Interviewer: A tryptophan on one of the target's strands is the most distinctive residue at this site. The target is a TY-Chap N-terminal domain-containing protein from Rothia: MIWQEFEVHLFSTIINFTARTILIIGASNEQGKTGVPFAQFAGINALYGGNTDLVAAICGENVPEDMATFTPQQRDDLQQLGFTPSDDGMTWQRRLPWPAMSHVIWDTVRASTLRLRDIGGIESPDQLTYKAWRYPSNSTKNENDIGDKKLRIPELGIRREQQ

The starting design is a 90-residue minibinder: MSYEEYAERIIERIRRAVEEAAESGDEEKRREVRESLEIVREVLREAVEEGSDDKDNIPPDEIFIPLLSFPKISEVAEEILEEVEEILRE

Predicted complex (target, then binder):
Amino acid sequence: MIWQEFEVHLFSTIINFTARTILIIGASNEQGKTGVPFAQFAGINALYGGNTDLVAAICGENVPEDMATFTPQQRDDLQQLGFTPSDDGMTWQRRLPWPAMSHVIWDTVRASTLRLRDIGGIESPDQLTYKAWRYPSNSTKNENDIGDKKLRIPELGIRREQQ
Amino acid sequence: MSYEEYAERIIERIRRAVEEAAESGDEEKRREVRESLEIVREVLREAVEEGSDDKDNIPPDEIFIPLLSFPKISEVAEEILEEVEEILRE
Repeated sequence: MIWQEFEVHLFSTIINFTARTILIIGASNEQGKTGVPFAQFAGINALYGGNTDLVAAICGENVPEDMATFTPQQRDDLQQLGFTPSDDGMTWQRRLPWPAMSHVIWDTVRASTLRLRDIGGIESPDQLTYKAWRYPSNSTKNENDIGDKKLRIPELGIRREQQ
Repeated sequence: MSYEEYAERIIERIRRAVEEAAESGDEEKRREVRESLEIVREVLREAVEEGSDDKDNIPPDEIFIPLLSFPKISEVAEEILEEVEEILRE
């Protein structure tokens, strides 16, 4: 798969994102697990009530196993895509009101490939794996409370982390 | 950066979130943060005791994004667990 195809697949995945769902995409490490650098998407239940949002986060500069120095242009590009760095340097994040407009989702996709391909030097999306799950609901009933610890996202087009 | 320094930065993020919930004056916010930490404590205990890097039960909260994204949580779990346990005793 080429990076342009991956961006379309990621866009399609994000536009259909749901609450309590986490998706982590990253370079496959030595054990075949999803590692660093990463891009992460979390459908956040509002911690204090309110609306569900999506938080997109990309691997920052100060992460073990993938310490990086972003150029001033790369930092400017991320800010233009609506991302802001955390104080601790572990992530660059954007909170998306949900549902988000498509151009916001595209910006999020572009930030992800900027980090993975351009900063991280990953030559092909085939070097990526993903891990995804849906956290159980604490609501009053039953079948909607189960979650899914091994969520499959075949439309993403990259392989799922084993185990 | 060492795993110890990384753990310290995760701890600082957790401490900041606890302080912000307390400063909000909202009892429900404080309770929800504590409940999330209770769940994370159990994940961290398994990481320390069994060397597990399983993250499936970590709540999908903004606070825990660095922990969720870190592939080898067992390497940083002991220091973070000690701090989470201290917070929960408060």

What is our evidence?

Designer: Every structure and effect on binding here is computed, not measured. The starting design, our first baseline, has no reliably predicted position on the target.

Interviewer: In the first step, does mutating the binder with Y3A and F70L weaken predicted binding?

Designer: Yes, it does. Both remove aromatic rings, from helix 1 and a loop, but neither design docks convincingly, so contacts cannot explain why.

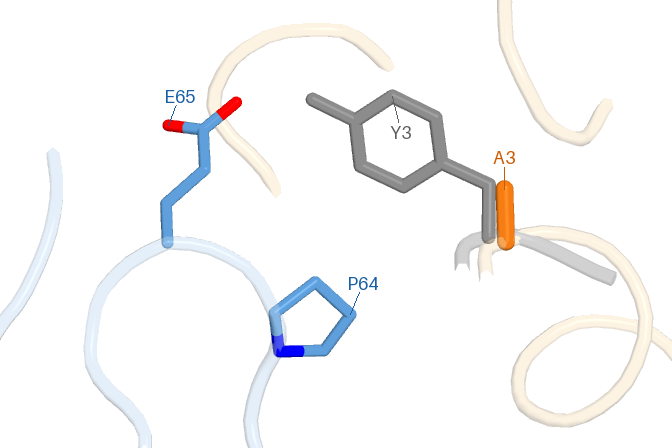
Y3A near target P64 and E65, with the old side chain gray, the new one orange and target residues blue. Each close-up shows one of several predicted models, with close polar atoms joined by dashes; a bond that most other predictions lack is treated as absent in the text.

Interviewer: Are R9K and K29R expected to increase affinity?

Designer: Yes, an increase is expected, and a credible pose appears. In helix 1, K9 hydrogen-bonds to the backbone of target D88 and lies against target M90. In helix 2, R29 rests on target Y48. Both mutations preserve charge, so shape may matter. The pair enters the baseline.

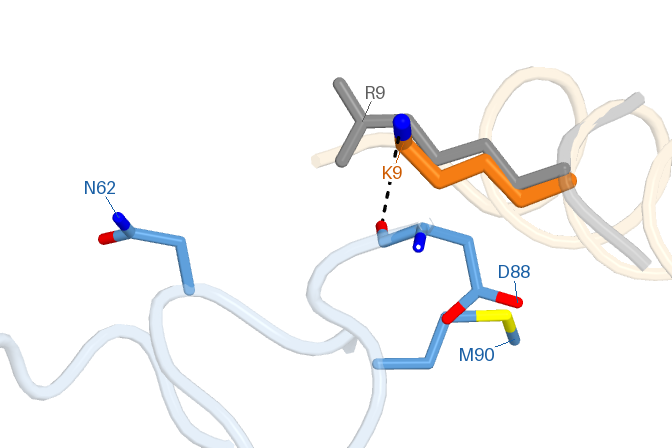
R9K with target N62, D88 and M90.

Interviewer: Would E28R and L68R help or hurt the interaction?

Designer: Help, by the prediction. In helix 3, L68 leans on target I22 and W133. Arginine's long stem keeps those contacts while it adds a hydrogen bond to target Q40, as does the backbone of binder I65. R28, in helix 2, only grazes target Y48, so R68 seems the likelier contributor. Both carry forward.

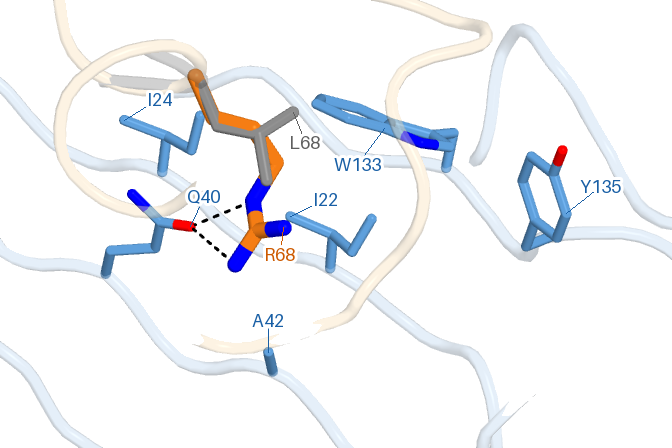
L68R with target I22, Q40 and W133.

Interviewer: Could N57F and F70P cost the binder some grip?

Designer: Yes, the modelled grip loosens sharply, and the pose becomes uncertain. In the baseline's loops, N57 hydrogen-bonds to target K149 and F70 sits against target P64. Phenylalanine cannot make that bond, and proline removes an aromatic face while constraining the backbone. Either could be responsible.

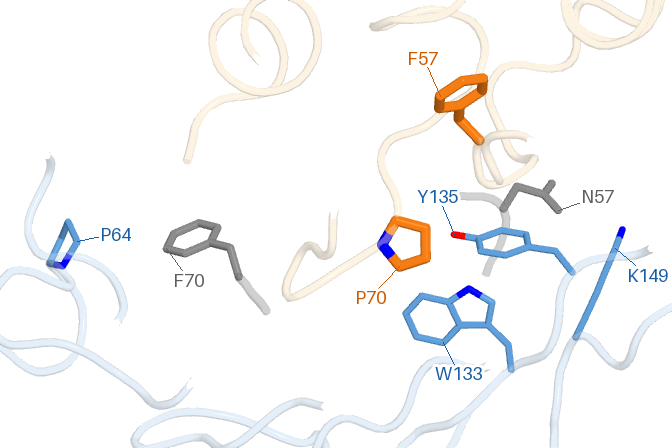
N57F and F70P with target P64, W133, Y135 and K149.

Interviewer: Would you expect Y6F, K55T and P71M to loosen the hold?

Designer: No, they tighten the predicted hold considerably. In the loops, K55 only brushes target T34 and W133, whereas T55 hydrogen-bonds to target K131, perhaps also easing repulsion between lysines. P71 touches target G35, and the longer, flexible M71 reaches target N29 and T34 too. In helix 1, F6 keeps tyrosine's contacts with target P64 and M90 but not V63.

Elsewhere, binder I65 settles against target F38 and T91, while binder D56 loses its salt bridge to target K131. The mutations share the credit, and all join the baseline.

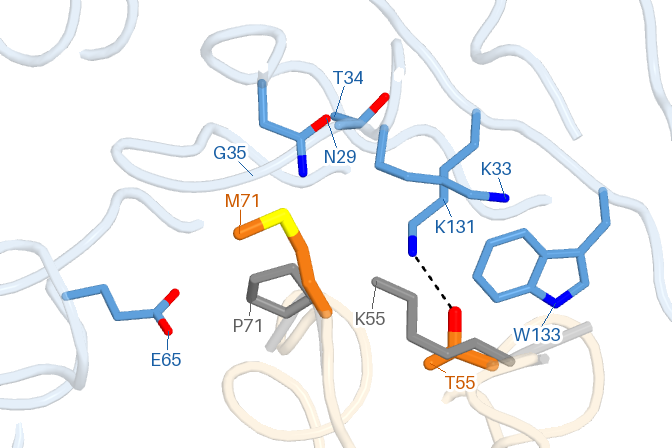
P71M and K55T with target N29, T34, G35, K131 and W133.

Interviewer: Would the I39L, F70P variant hurt the grip?

Designer: Yes, predicted binding weakens greatly. Position 39, in helix 2, merely trades a glancing contact with target L47 for one with Y48. P70 gives up phenylalanine's contact with target P64 and just skims target E65. Binder R13 and E35 also lose hydrogen bonds to target T91 and Y48. F70P features in both this setback and an earlier one, which casts suspicion on it without isolating it.

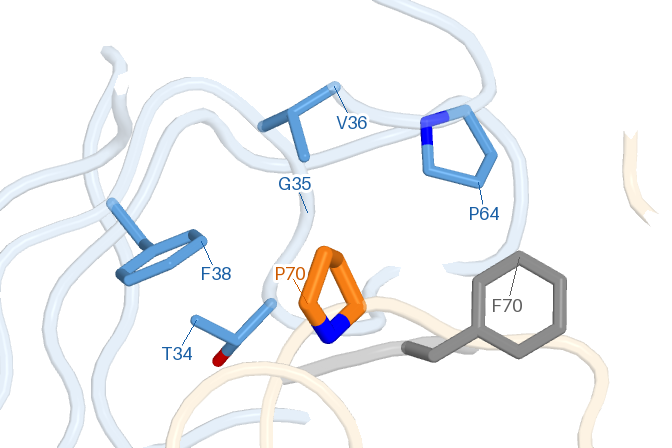
F70P with target G35, F38 and P64.

Interviewer: Do E5K and I65L weaken binding?

Designer: Yes, in the model they do. Position 5, in helix 1, makes no lasting contact either way. I65, in helix 3, nestles among target F38, Q40, A57, T91 and Q93. Leucine keeps the backbone bond to Q40 but loses F38 and T91, suggesting that isoleucine's branching near the backbone fits better. Binder R13 also loses its bonds to target S86 and T91.

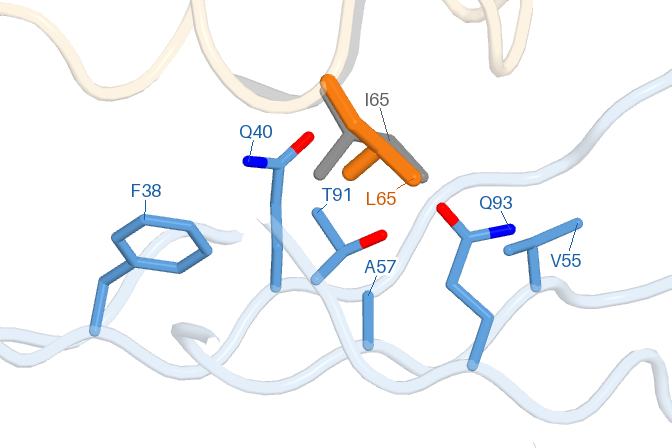
I65L with target F38, Q40, A57, T91 and Q93.

Interviewer: Are F6L and R68N expected to increase affinity?

Designer: No; a large decrease is expected. L6 still meets target P64 but loses M90. N68 retains target W133 and a backbone bond to target K131, yet loses I22 and the bond to Q40. Both side chains shrink and probably fall short: asparagine is polar, but lacks arginine's reach.

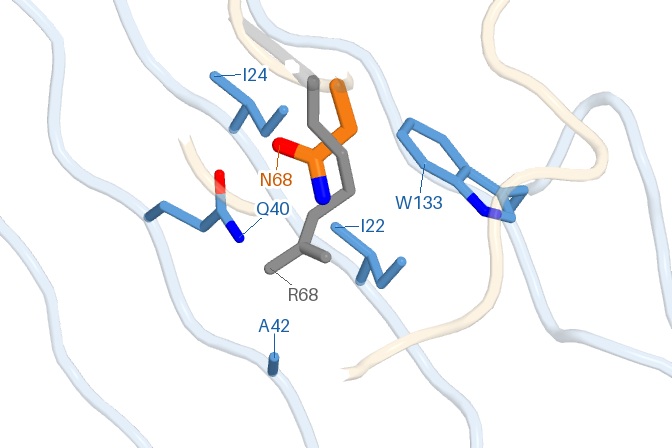
R68N with target I22, Q40 and W133.

Interviewer: Would F6Y and K9R help or hurt?

Designer: Hurt, the prediction says. These restore the starting residues, and each keeps its partners: target P64 and M90 for Y6, and M90 for R9. Binder M1 and R13, however, lose contact with that methionine. The slightly bulkier pair may crowd its neighbours, though the direct contacts don't explain the decline.

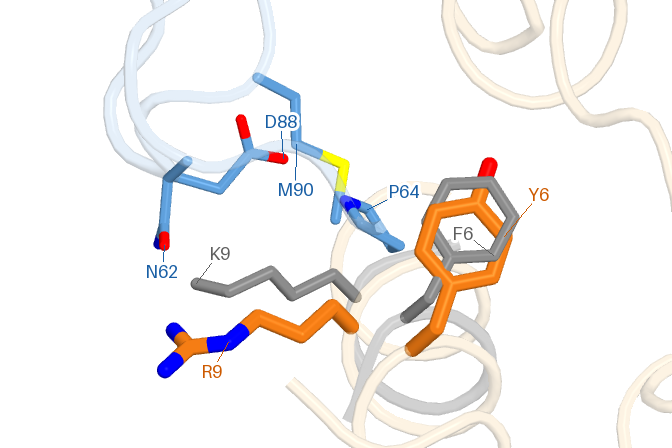
F6Y and K9R with target P64, D88 and M90.

Interviewer: Could E32V, T55E and I65Y cost some grip?

Designer: Yes, the computed grip loosens severely, leaving no dependable pose. E32, in helix 2, has only a faint contact with target Y48 to lose. T55E replaces the hydrogen-bond partner of target K131, and I65Y puts a large ring where even leucine seems to fit less well. Crowding is plausible but unproven.

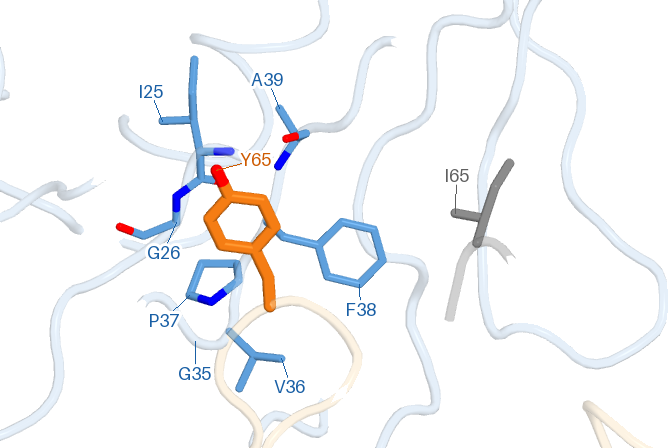
I65Y laid onto the baseline pose, with target G35, P37 and F38.

Interviewer: Would you expect T55F, P66I and R68F to loosen the hold?

Designer: Yes, the predicted hold loosens drastically, and the binder has no clear placement. Phenylalanine side chains cannot supply the hydrogen bonds that T55 and R68 make to target K131 and Q40. P66I replaces a rigid helix 3 residue seated on target M90 and T91. Added hydrophobic bulk apparently cannot compensate.

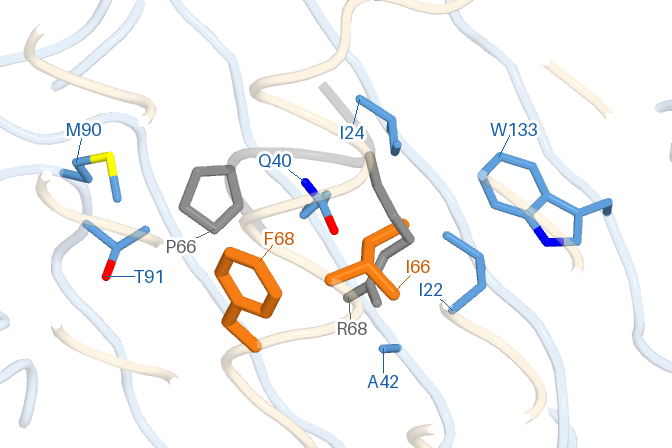
R68F and P66I laid onto the baseline pose, with target I22, Q40, M90, T91 and W133.

Interviewer: Would the Y3F, E5M, F70K variant hurt the grip?

Designer: Yes, modelled binding is much weaker. Y3 lies against target P64 and E65 and hydrogen-bonds to the latter. F3, lacking the hydroxyl, has no stable contact, and neither does M5. K70 gains a salt bridge to target E65 but abandons P64, while binder M1 loses target N62 and M90. A new charge pair seems a poor exchange for that packing.

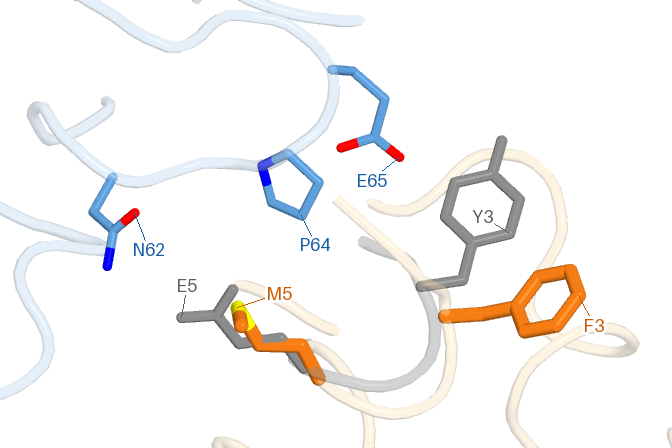
Y3F and E5M with target N62, P64 and E65.

Interviewer: Do Y3H, E32L and S69L weaken binding?

Designer: Yes, predicted binding drops steeply, with no trustworthy pose. Histidine is shorter than tyrosine and may miss target E65. S69, in helix 3, tucks against target F38 and hydrogen-bonds to target Q40; leucine is bigger and has no hydroxyl. E32L changes a marginal contact, so I suspect the other mutations more.

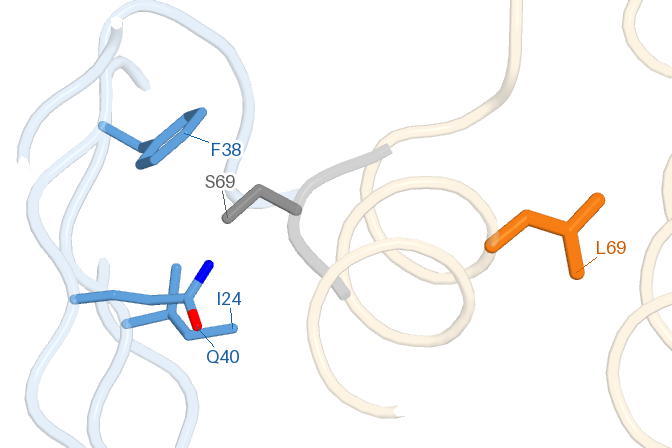
S69L laid onto the baseline pose, with target I24, F38 and Q40.

Interviewer: Are E32F and E35T expected to increase affinity?

Designer: No; essentially no change is expected. In helix 2, E35 touches and hydrogen-bonds to target Y48, and the shorter threonine loses both interactions. Meanwhile F32 turns glutamate's faint contact into real packing against that tyrosine. The effects may cancel, or this edge may matter little. The baseline stays.

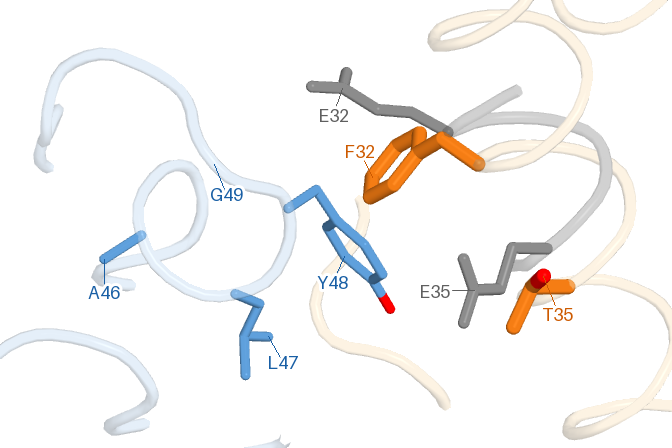
E32F and E35T with target L47 and Y48.

Interviewer: Would M1F and P59L help or hurt?

Designer: Hurt, and heavily, in the prediction, which no longer settles on a pose. Flexible M1 fits against target N62, V63, P64 and M90, where a rigid ring may not. P59 hardly reaches target Y135, but could be shaping its own loop, whose backbone bonds to the target.

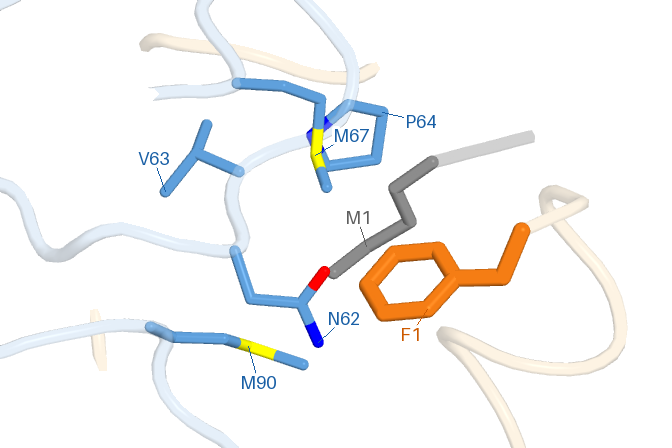
M1F with target N62, V63, P64 and M90.

Interviewer: Could K9E and S69V cost some grip?

Designer: Yes, the expected grip is far looser and the pose is unresolved. K9 rests on target M90, and reversing its charge near target D88 may cause repulsion. Valine, like leucine before it, removes the serine hydroxyl available to target Q40. Neither mutation is tested alone.

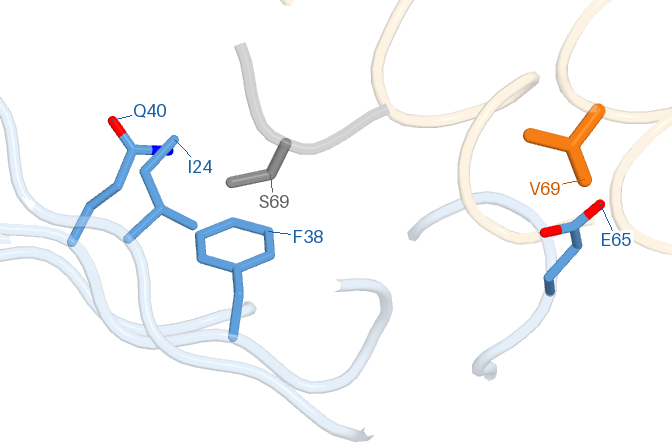
S69V laid onto the baseline pose, with target I24, F38 and Q40.

Interviewer: Which design comes out best overall?

Designer: The one carrying Y6F, R9K, E28R, K29R, K55T, L68R and P71M. It has a confident modelled interface and is predicted to bind far better than the start: MSYEEFAEKIIERIRRAVEEAAESGDERRRREVRESLEIVREVLREAVEEGSDDTDNIPPDEIFIPLRSFMKISEVAEEILEEVEEILRE

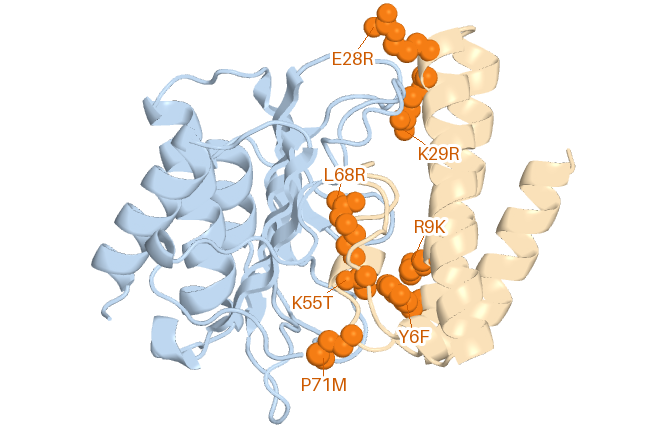
The final complex, with the target pale blue, the binder pale orange and side chains differing from the start as orange spheres.

Interviewer: What does this target want from a binder?

Designer: On the target's strands, the predictions favor helix 3 combining close packing with hydrogen bonds to Q40. That means a branched isoleucine at binder position 65, proline at 66, a long arginine at 68 reaching target I22 and W133, and a small serine at 69.

Around target P64 and M90, they favor flexible M1, aromatic F6 and F70, the stem of K9, and Y3 with its hydroxyl for target E65. Binder R13, R16 and E62 form salt bridges with target D88, D87 and R95 respectively. In the loops, T55 offers a hydrogen bond to target K131, and M71 extends to target N29, T34 and G35.

Since the mutations come in groups, individual preferences remain inferences. Still, the predictions argue against shortening 6 or 68, enlarging 65 or 69, putting proline at 70, and replacing the hydrogen-bonding side chains at 55, 68 and 69 with hydrophobic ones.